Q: The target is a YdhG-like domain-containing protein from the Terrabacteria group: METFEEFLETIENPDHREQTKKVLDWVSESYPELGQRIGWNQPMFTHHGTFILAFSTSKKHLAVSPEKAGIDYFADEIRKAGHDHSKMLVRFPWGKPVDYELLGKMIEFNIKDKAECTTFWRK

The starting design is a 64-residue minibinder: MTKNEKALKKYLEKNGIPYTEESLIKYAKRVGAEEILKEYEEGKLELLEAFWTVMFIEDMKKDQ

Backbone model:
Amino acid sequence: METFEEFLETIENPDHREQTKKVLDWVSESYPELGQRIGWNQPMFTHHGTFILAFSTSKKHLAVSPEKAGIDYFADEIRKAGHDHSKMLVRFPWGKPVDYELLGKMIEFNIKDKAECTTFWRK
Amino acid sequence: MTKNEKALKKYLEKNGIPYTEESLIKYAKRVGAEEILKEYEEGKLELLEAFWTVMFIEDMKKDQ
Repeated sequence: METFEEFLETIENPDHREQTKKVLDWVSESYPELGQRIGWNQPMFTHHGTFILAFSTSKKHLAVSPEKAGIDYFADEIRKAGHDHSKMLVRFPWGKPVDYELLGKMIEFNIKDKAECTTFWRK
Repeated sequence: MTKNEKALKKYLEKNGIPYTEESLIKYAKRVGAEEILKEYEEGKLELLEAFWTVMFIEDMKKDQ
């Protein structure tokens, strides 16, 4: 798998596919400085070669990972918004609005916090 | 199984990792990602998400 289009083709439900496409497009349009790649068959955004954000899908939700540090930094906000989350991901159930404000905050946090990062992952 | 899960299963199998709970347990222990296994057992992660997260942790450890 080499492209976001190929990833989108793996989403069987057309409404889930369209919503996922809208989210990926929103990130690309809002943050045109981010690079795009596929890692472990999942769409990822990078900044100067460092990881910023990744997406995955299931039957129940769209999942987002900003690294553990991104979850930890926004943990209180994630809980207050009522989002289901784990140590490395936050979830947006299909049929509910995606939290674009949180996405933007996580992206901008990682761009700033990793501004001097020279490796794919945070040290 | 969704197409996305089938794609992940294929990827894992090419790397010698079966897409099963038994394999997740062995893989997470080998990587030192038992915290992810705990979240999976608590119902906080689906099988796909658990494997995805363990693969991230494995790569993070190689990157040092």

How does it sit?

A: All structures and binding effects here are computed, not measured. The binder's fourth helix lies across the target's strands and reaches the target's loop residues Trp40, Met88 and Trp121. Its first helix meets the target around Thr10, and its third meets target Lys87.

Q: What does Lys44→Trp + Gln64→Asp do?

A: It brings a large predicted loss. Binder Lys44, in a loop, hydrogen-bonds through its backbone to target Arg91, while terminal Gln64 grazes target Lys123. The new design has no reliable pose, so the cause is unclear.

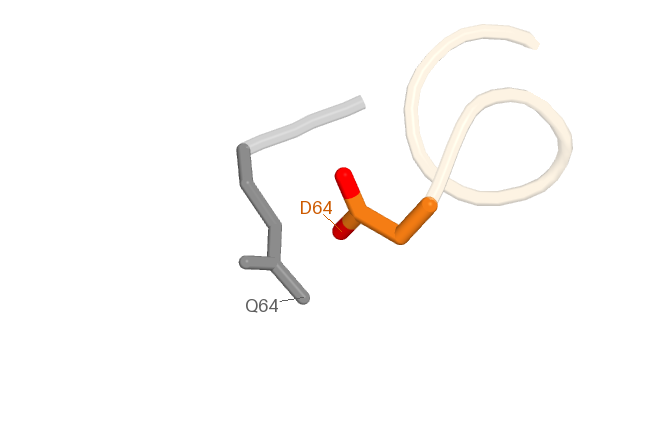
Gln64→Asp is overlaid on the earlier pose, old side chain gray and new orange, with no target residue (otherwise blue) near enough to draw. Dashes in these pictures mark polar contacts in a single prediction; only those that persist from model to model count as bonds in the text.

Q: And Phe56→Met?

A: The design ranks higher and becomes the best design so far. In the fourth helix, methionine keeps the packing on target Trp40, Met88 and Trp121 but gives up target Met44 and Phe51. A flexible chain may fit among these bulky groups more easily than a rigid ring.

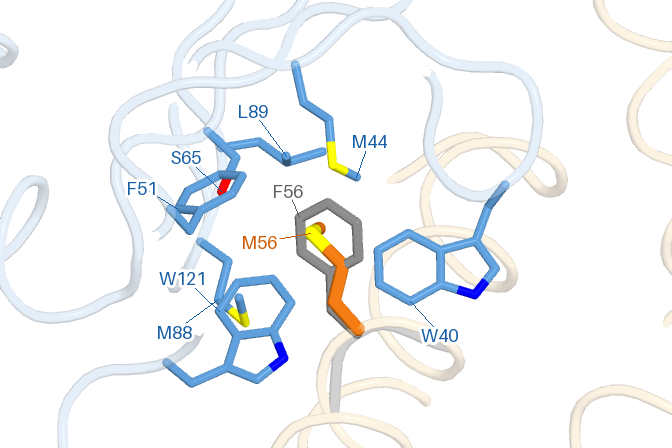
Phe56→Met is shown with target Trp40, Met44, Phe51, Met88 and Trp121.

Q: From there, Glu49→Asp + Met56→Leu?

A: Predicted affinity decreases. The shorter Asp49, in the fourth helix, keeps a hydrogen bond to target His61 but loses the salt bridge to target Arg91. Leucine retains methionine's partners, so the bridge is a plausible cause, though neither substitution is isolated.

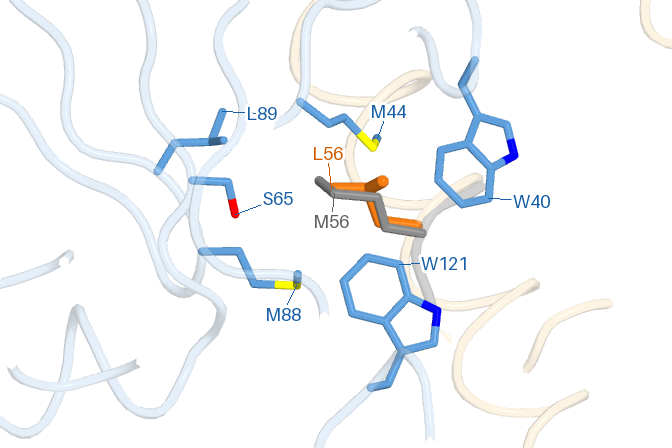
Met56→Leu is shown with target Trp40, Met88 and Trp121.

Q: What about Ala7→Leu?

A: This is a predicted gain, carried forward with Met56. The first-helix residue trades a backbone hydrogen bond to target Asn41 for packing on target Thr10, while binder Asn4 loses its backbone bond to that threonine. The added nonpolar contact may outweigh both bonds.

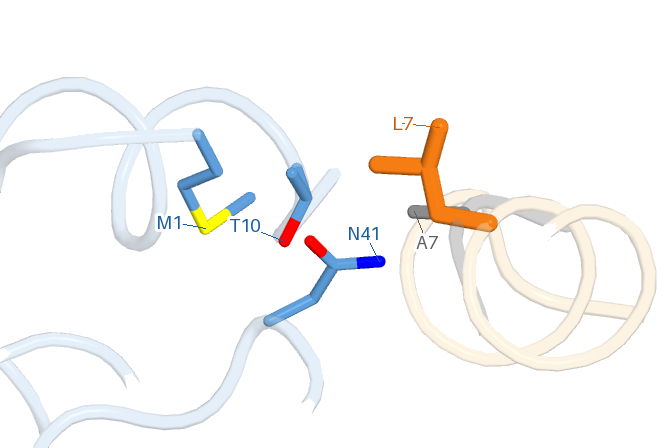
Ala7→Leu appears beside target Met1, Thr10 and Asn41.

Q: How does Asn4→Ala + Trp52→Phe fare?

A: It ranks far lower. In the first helix, alanine cannot make Asn4's hydrogen bonds to target Gln42, Ser56 and Thr57. In the fourth, Trp52 rests on target Gln42, Ala54, Phe55, Ser56 and Leu89; phenylalanine keeps only Gln42 and shifts toward target Trp40 and Met44. Either change could contribute.

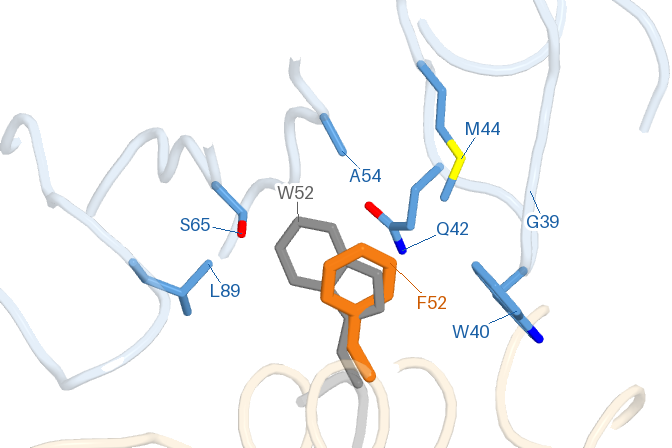
Trp52→Phe is shown with target Trp40, Gln42 and Met44.

Q: And Asn4→Ala + Met56→Phe?

A: The predicted effect is strongly negative. Asn4's hydrogen bonds disappear again. The restored ring adds target Gln42 and Met44 as partners, but binder Ile57 leaves target Met88. Touching more residues at one position need not improve the overall fit.

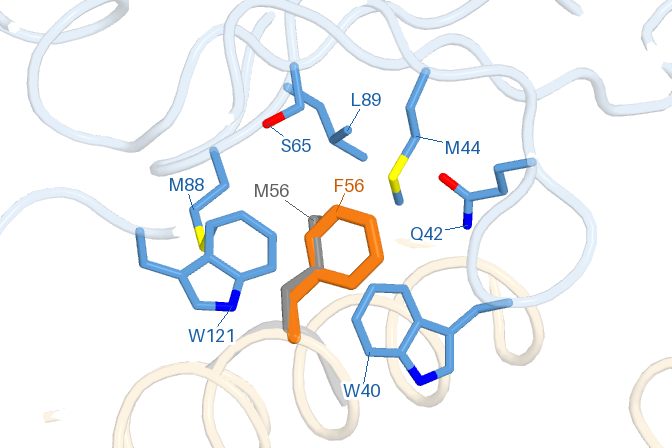
Met56→Phe appears among target Trp40, Gln42, Met44, Met88 and Trp121.

Q: What does Trp52→Tyr do?

A: The design is predicted to bind far worse. Tyrosine hydrogen-bonds to the backbone of target Trp40 but abandons target Ala54, Phe55, Ser56 and Leu89, and binder Asn4 loses its hydrogen bonds too. Tryptophan's broad double ring seems to support the neighbouring contacts as well as its own.

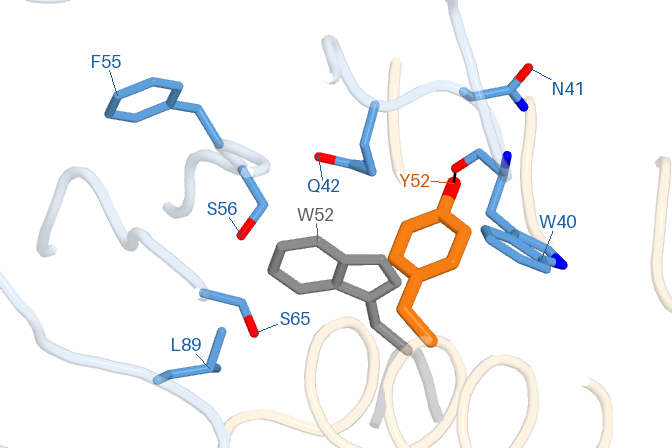
Trp52→Tyr is shown with target Trp40, Gln42, Ser56 and Leu89.

Q: And Glu46→Gly?

A: Predicted affinity decreases sharply. This loop glutamate hydrogen-bonds to target Ser58 and His61, and with glycine the binder cannot be placed confidently. Removing those bonds and loosening the loop may both matter.

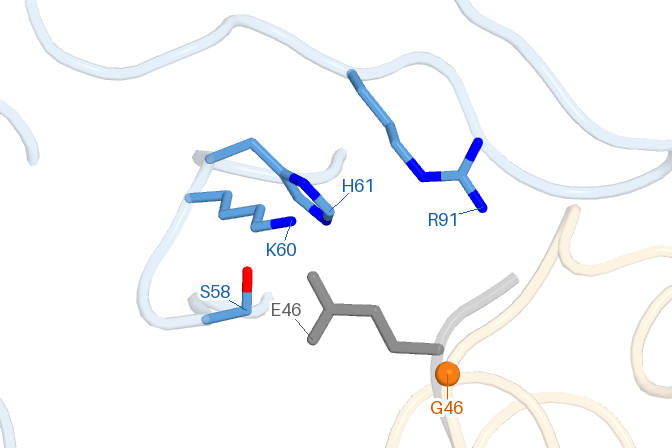
Glu46→Gly appears near target Ser58, Lys60, His61 and Arg91.

Q: What about Lys3→Ile + Glu39→Ala?

A: A large predicted loss follows. Lys3, in the first helix, lies against target Thr10 and Glu12. Glu39, in the third, contacts target Ser86 and Lys87, hydrogen-bonding to the latter's backbone. Both charges go, but no dependable pose emerges to show which change matters.

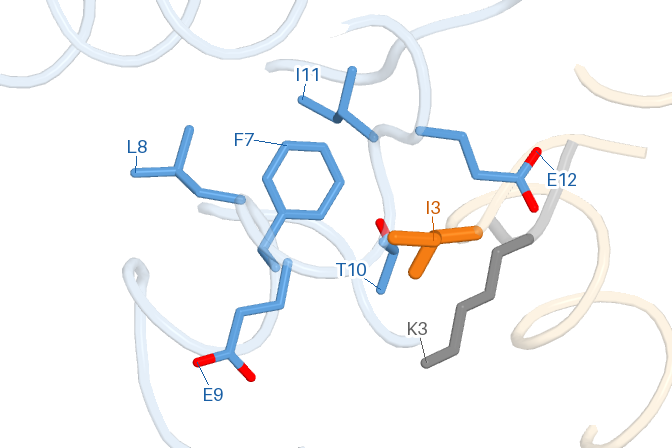
Lys3→Ile is overlaid on the earlier pose near target Thr10 and Glu12.

Q: How does Leu48→Phe fare?

A: It ranks about the same and is not kept. Either side chain only brushes the target around Ser56 from the fourth helix. Some first-helix contacts lapse, including binder Leu7 on target Thr10, without evident cost.

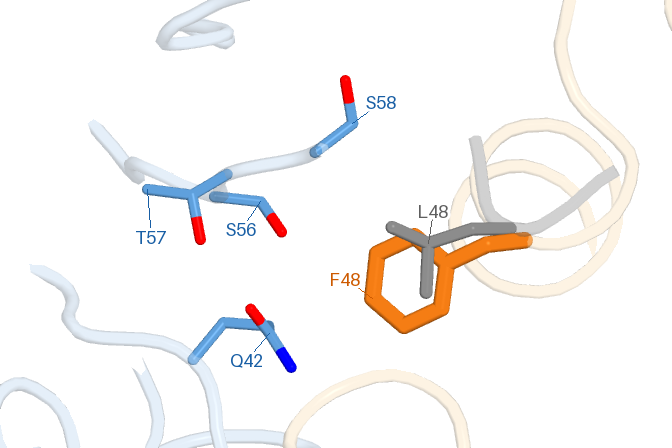
Leu48→Phe is shown with target Gln42, Ser56, Thr57 and Ser58.

Q: And Lys44→Glu + Met60→Phe?

A: The design ranks far lower. Glu44 preserves the backbone bond to target Arg91. Phe60, late in the fourth helix, keeps target Trp121 but loses target Met88. Poorer packing or the charge reversal could be responsible.

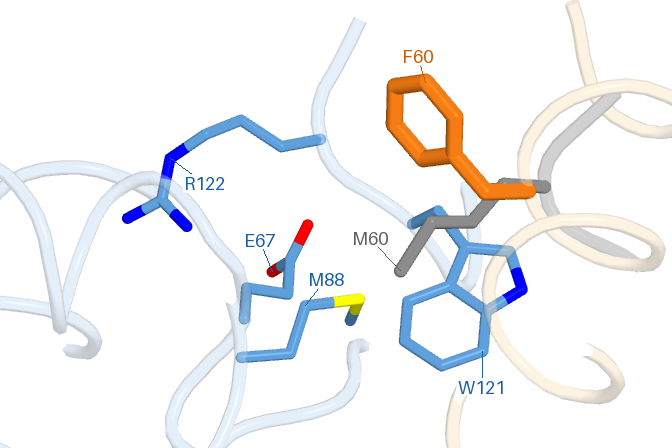
Met60→Phe appears with target Glu67, Met88, Trp121 and Arg122.

Q: What does Asn4→Phe do?

A: Predicted affinity is essentially unchanged, so Asn4 stays. The ring gives up asparagine's hydrogen bonds but lies against target Phe7, Asn41 and Gln42, while its backbone bonds to target Thr10. These new contacts apparently compensate.

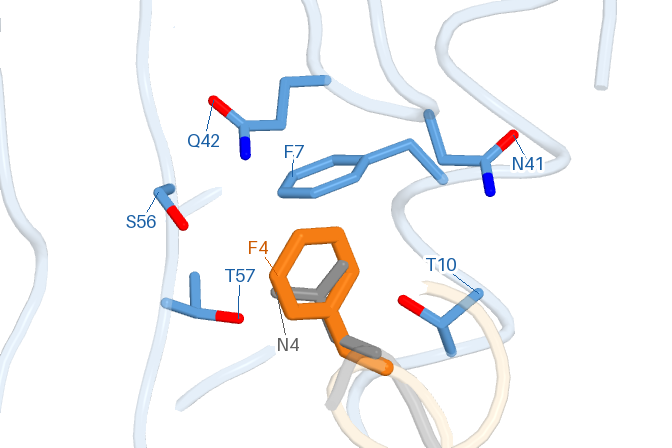
Asn4→Phe is shown with target Phe7, Thr10, Asn41 and Gln42.

Q: And Trp52→Met?

A: The predicted loss is large. Methionine reaches target Gln42 and Ser56 but not Ala54, Phe55 or Leu89, and binder Asn4 loses some of its bonds. A slender hydrophobic chain seems unable to replace the flat indole.

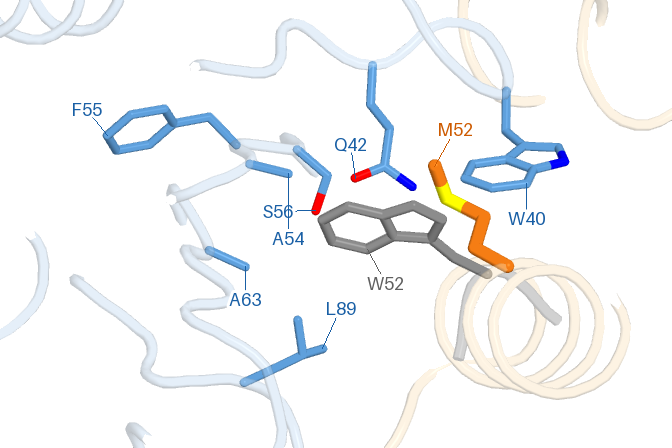
Trp52→Met appears with target Gln42, Ala54, Phe55, Ser56 and Leu89.

Q: What about Asn4→Ala + Glu39→Leu?

A: It is predicted to bind much worse. Neither new side chain can hydrogen-bond, whereas the originals tie the first helix to the target's strands and the third to target Lys87. The resulting pose is too uncertain to interpret.

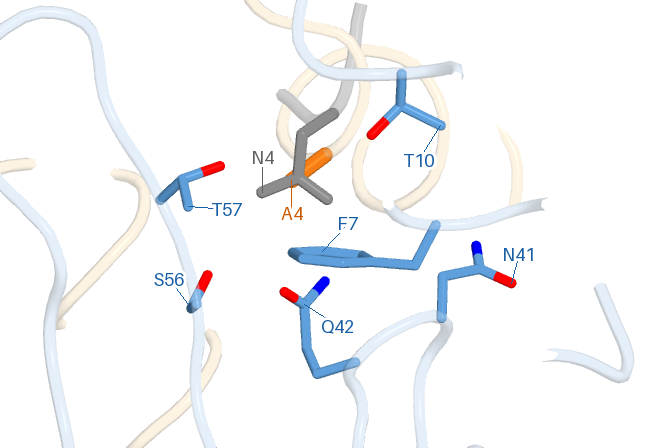
Asn4→Ala is overlaid on the earlier pose near target Gln42, Ser56 and Thr57.

Q: And Met1→Asn + Asn4→Gln?

A: Predicted affinity decreases greatly. The binder's first residue loses its faint contact with target Glu12 and Lys59. Glutamine bonds to target Thr10 and Thr57 but misses Gln42 and Ser56. Its extra length may misplace the amide, though the substitutions cannot be separated.

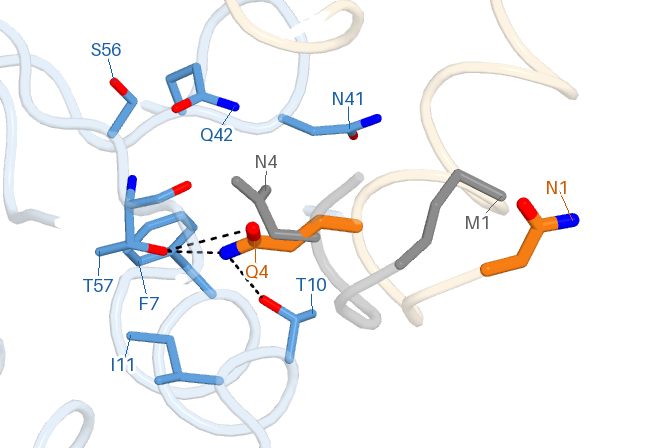
Met1→Asn + Asn4→Gln is shown with target Thr10, Gln42, Ser56 and Thr57.

Q: How does Ile57→Trp fare?

A: Its predicted effect is strongly negative. Isoleucine in the fourth helix rests on target Met88, whereas tryptophan finds no lasting contact, and binder Leu45 leaves target Leu89. The ring may be too bulky to take isoleucine's place.

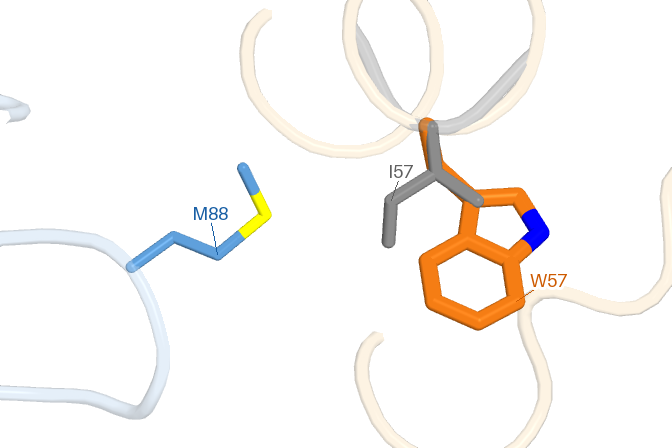
Ile57→Trp appears beside target Met88.

Q: And Asn4→Ser + Trp52→Leu?

A: This design ranks much lower. Serine merely skims target Thr10 and Gln42, without asparagine's bonds, and leucine retains only target Gln42 of tryptophan's partners. Both probably lack the necessary reach.

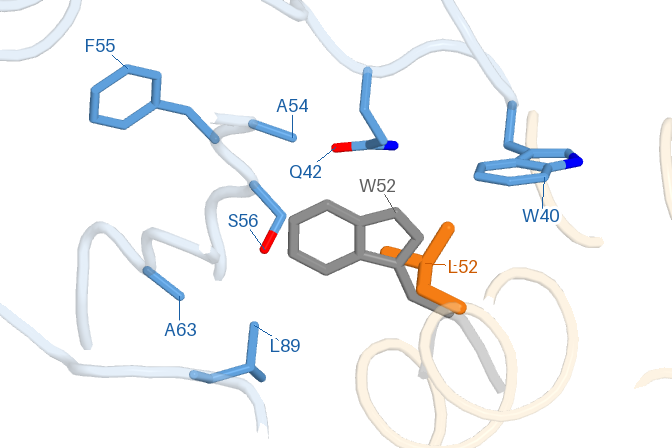
Trp52→Leu is shown with target Gln42, Ala54, Ser56 and Leu89.

Q: What about Leu48→Phe + Met55→Leu?

A: Predicted affinity increases, and both substitutions are kept. Phe48 still only grazes the target, Leu55 in the fourth helix meets target Trp40 as methionine does, and binder Leu7 leaves target Thr10. Since Leu48→Phe alone is neutral, the gain probably comes from Leu55 or the pairing. The contacts do not explain it.

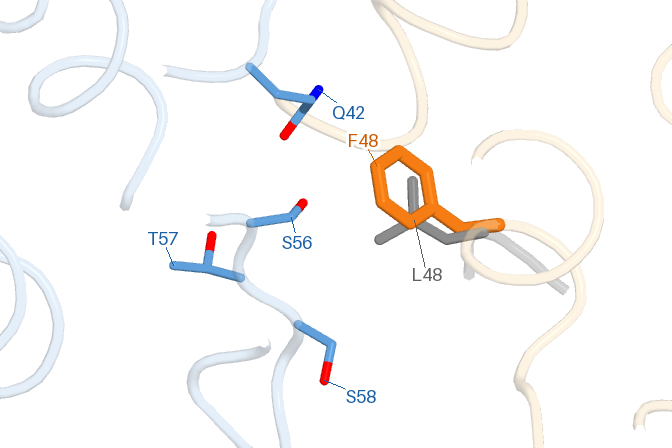
Leu48→Phe is shown with target Gln42, Ser56, Thr57 and Ser58.

Q: Which design is best overall?

A: The one carrying Ala7→Leu + Leu48→Phe + Met55→Leu + Phe56→Met, which ranks far higher than the start and has a confidently predicted interface: MTKNEKLLKKYLEKNGIPYTEESLIKYAKRVGAEEILKEYEEGKLELFEAFWTVLMIEDMKKDQ

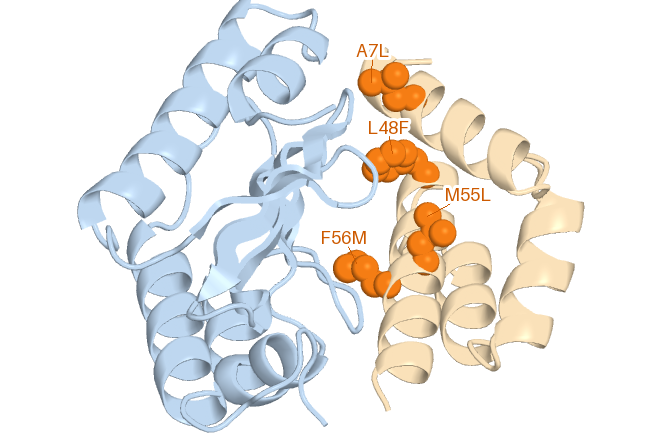
The final complex shows the target in pale blue and the binder in pale orange, with substituted side chains as orange spheres.

Q: What does this target want from a binder?

A: The predictions favor a fourth helix anchored by Trp52 on the target's strands. Beside it, they favor nonaromatic hydrophobic side chains, binder Leu55, Met56, Ile57 and Met60, against the patch formed by target Trp40, Met88 and Trp121. In the first helix, leucine is preferred to alanine at position 7.

Polar contacts surround this core: binder Glu39 to target Lys87, Glu46 to target Ser58, and Glu49 to target His61 and Arg91. Binder position 4 accepts either asparagine's hydrogen bonds or phenylalanine's packing.

The clearest things to avoid are smaller replacements for Trp52, glycine at 46 and tryptophan at 57. Designs that shorten Glu49, replace Glu39, put phenylalanine at 60, or put alanine, serine or glutamine at 4 also rank lower, though that evidence comes only from paired substitutions.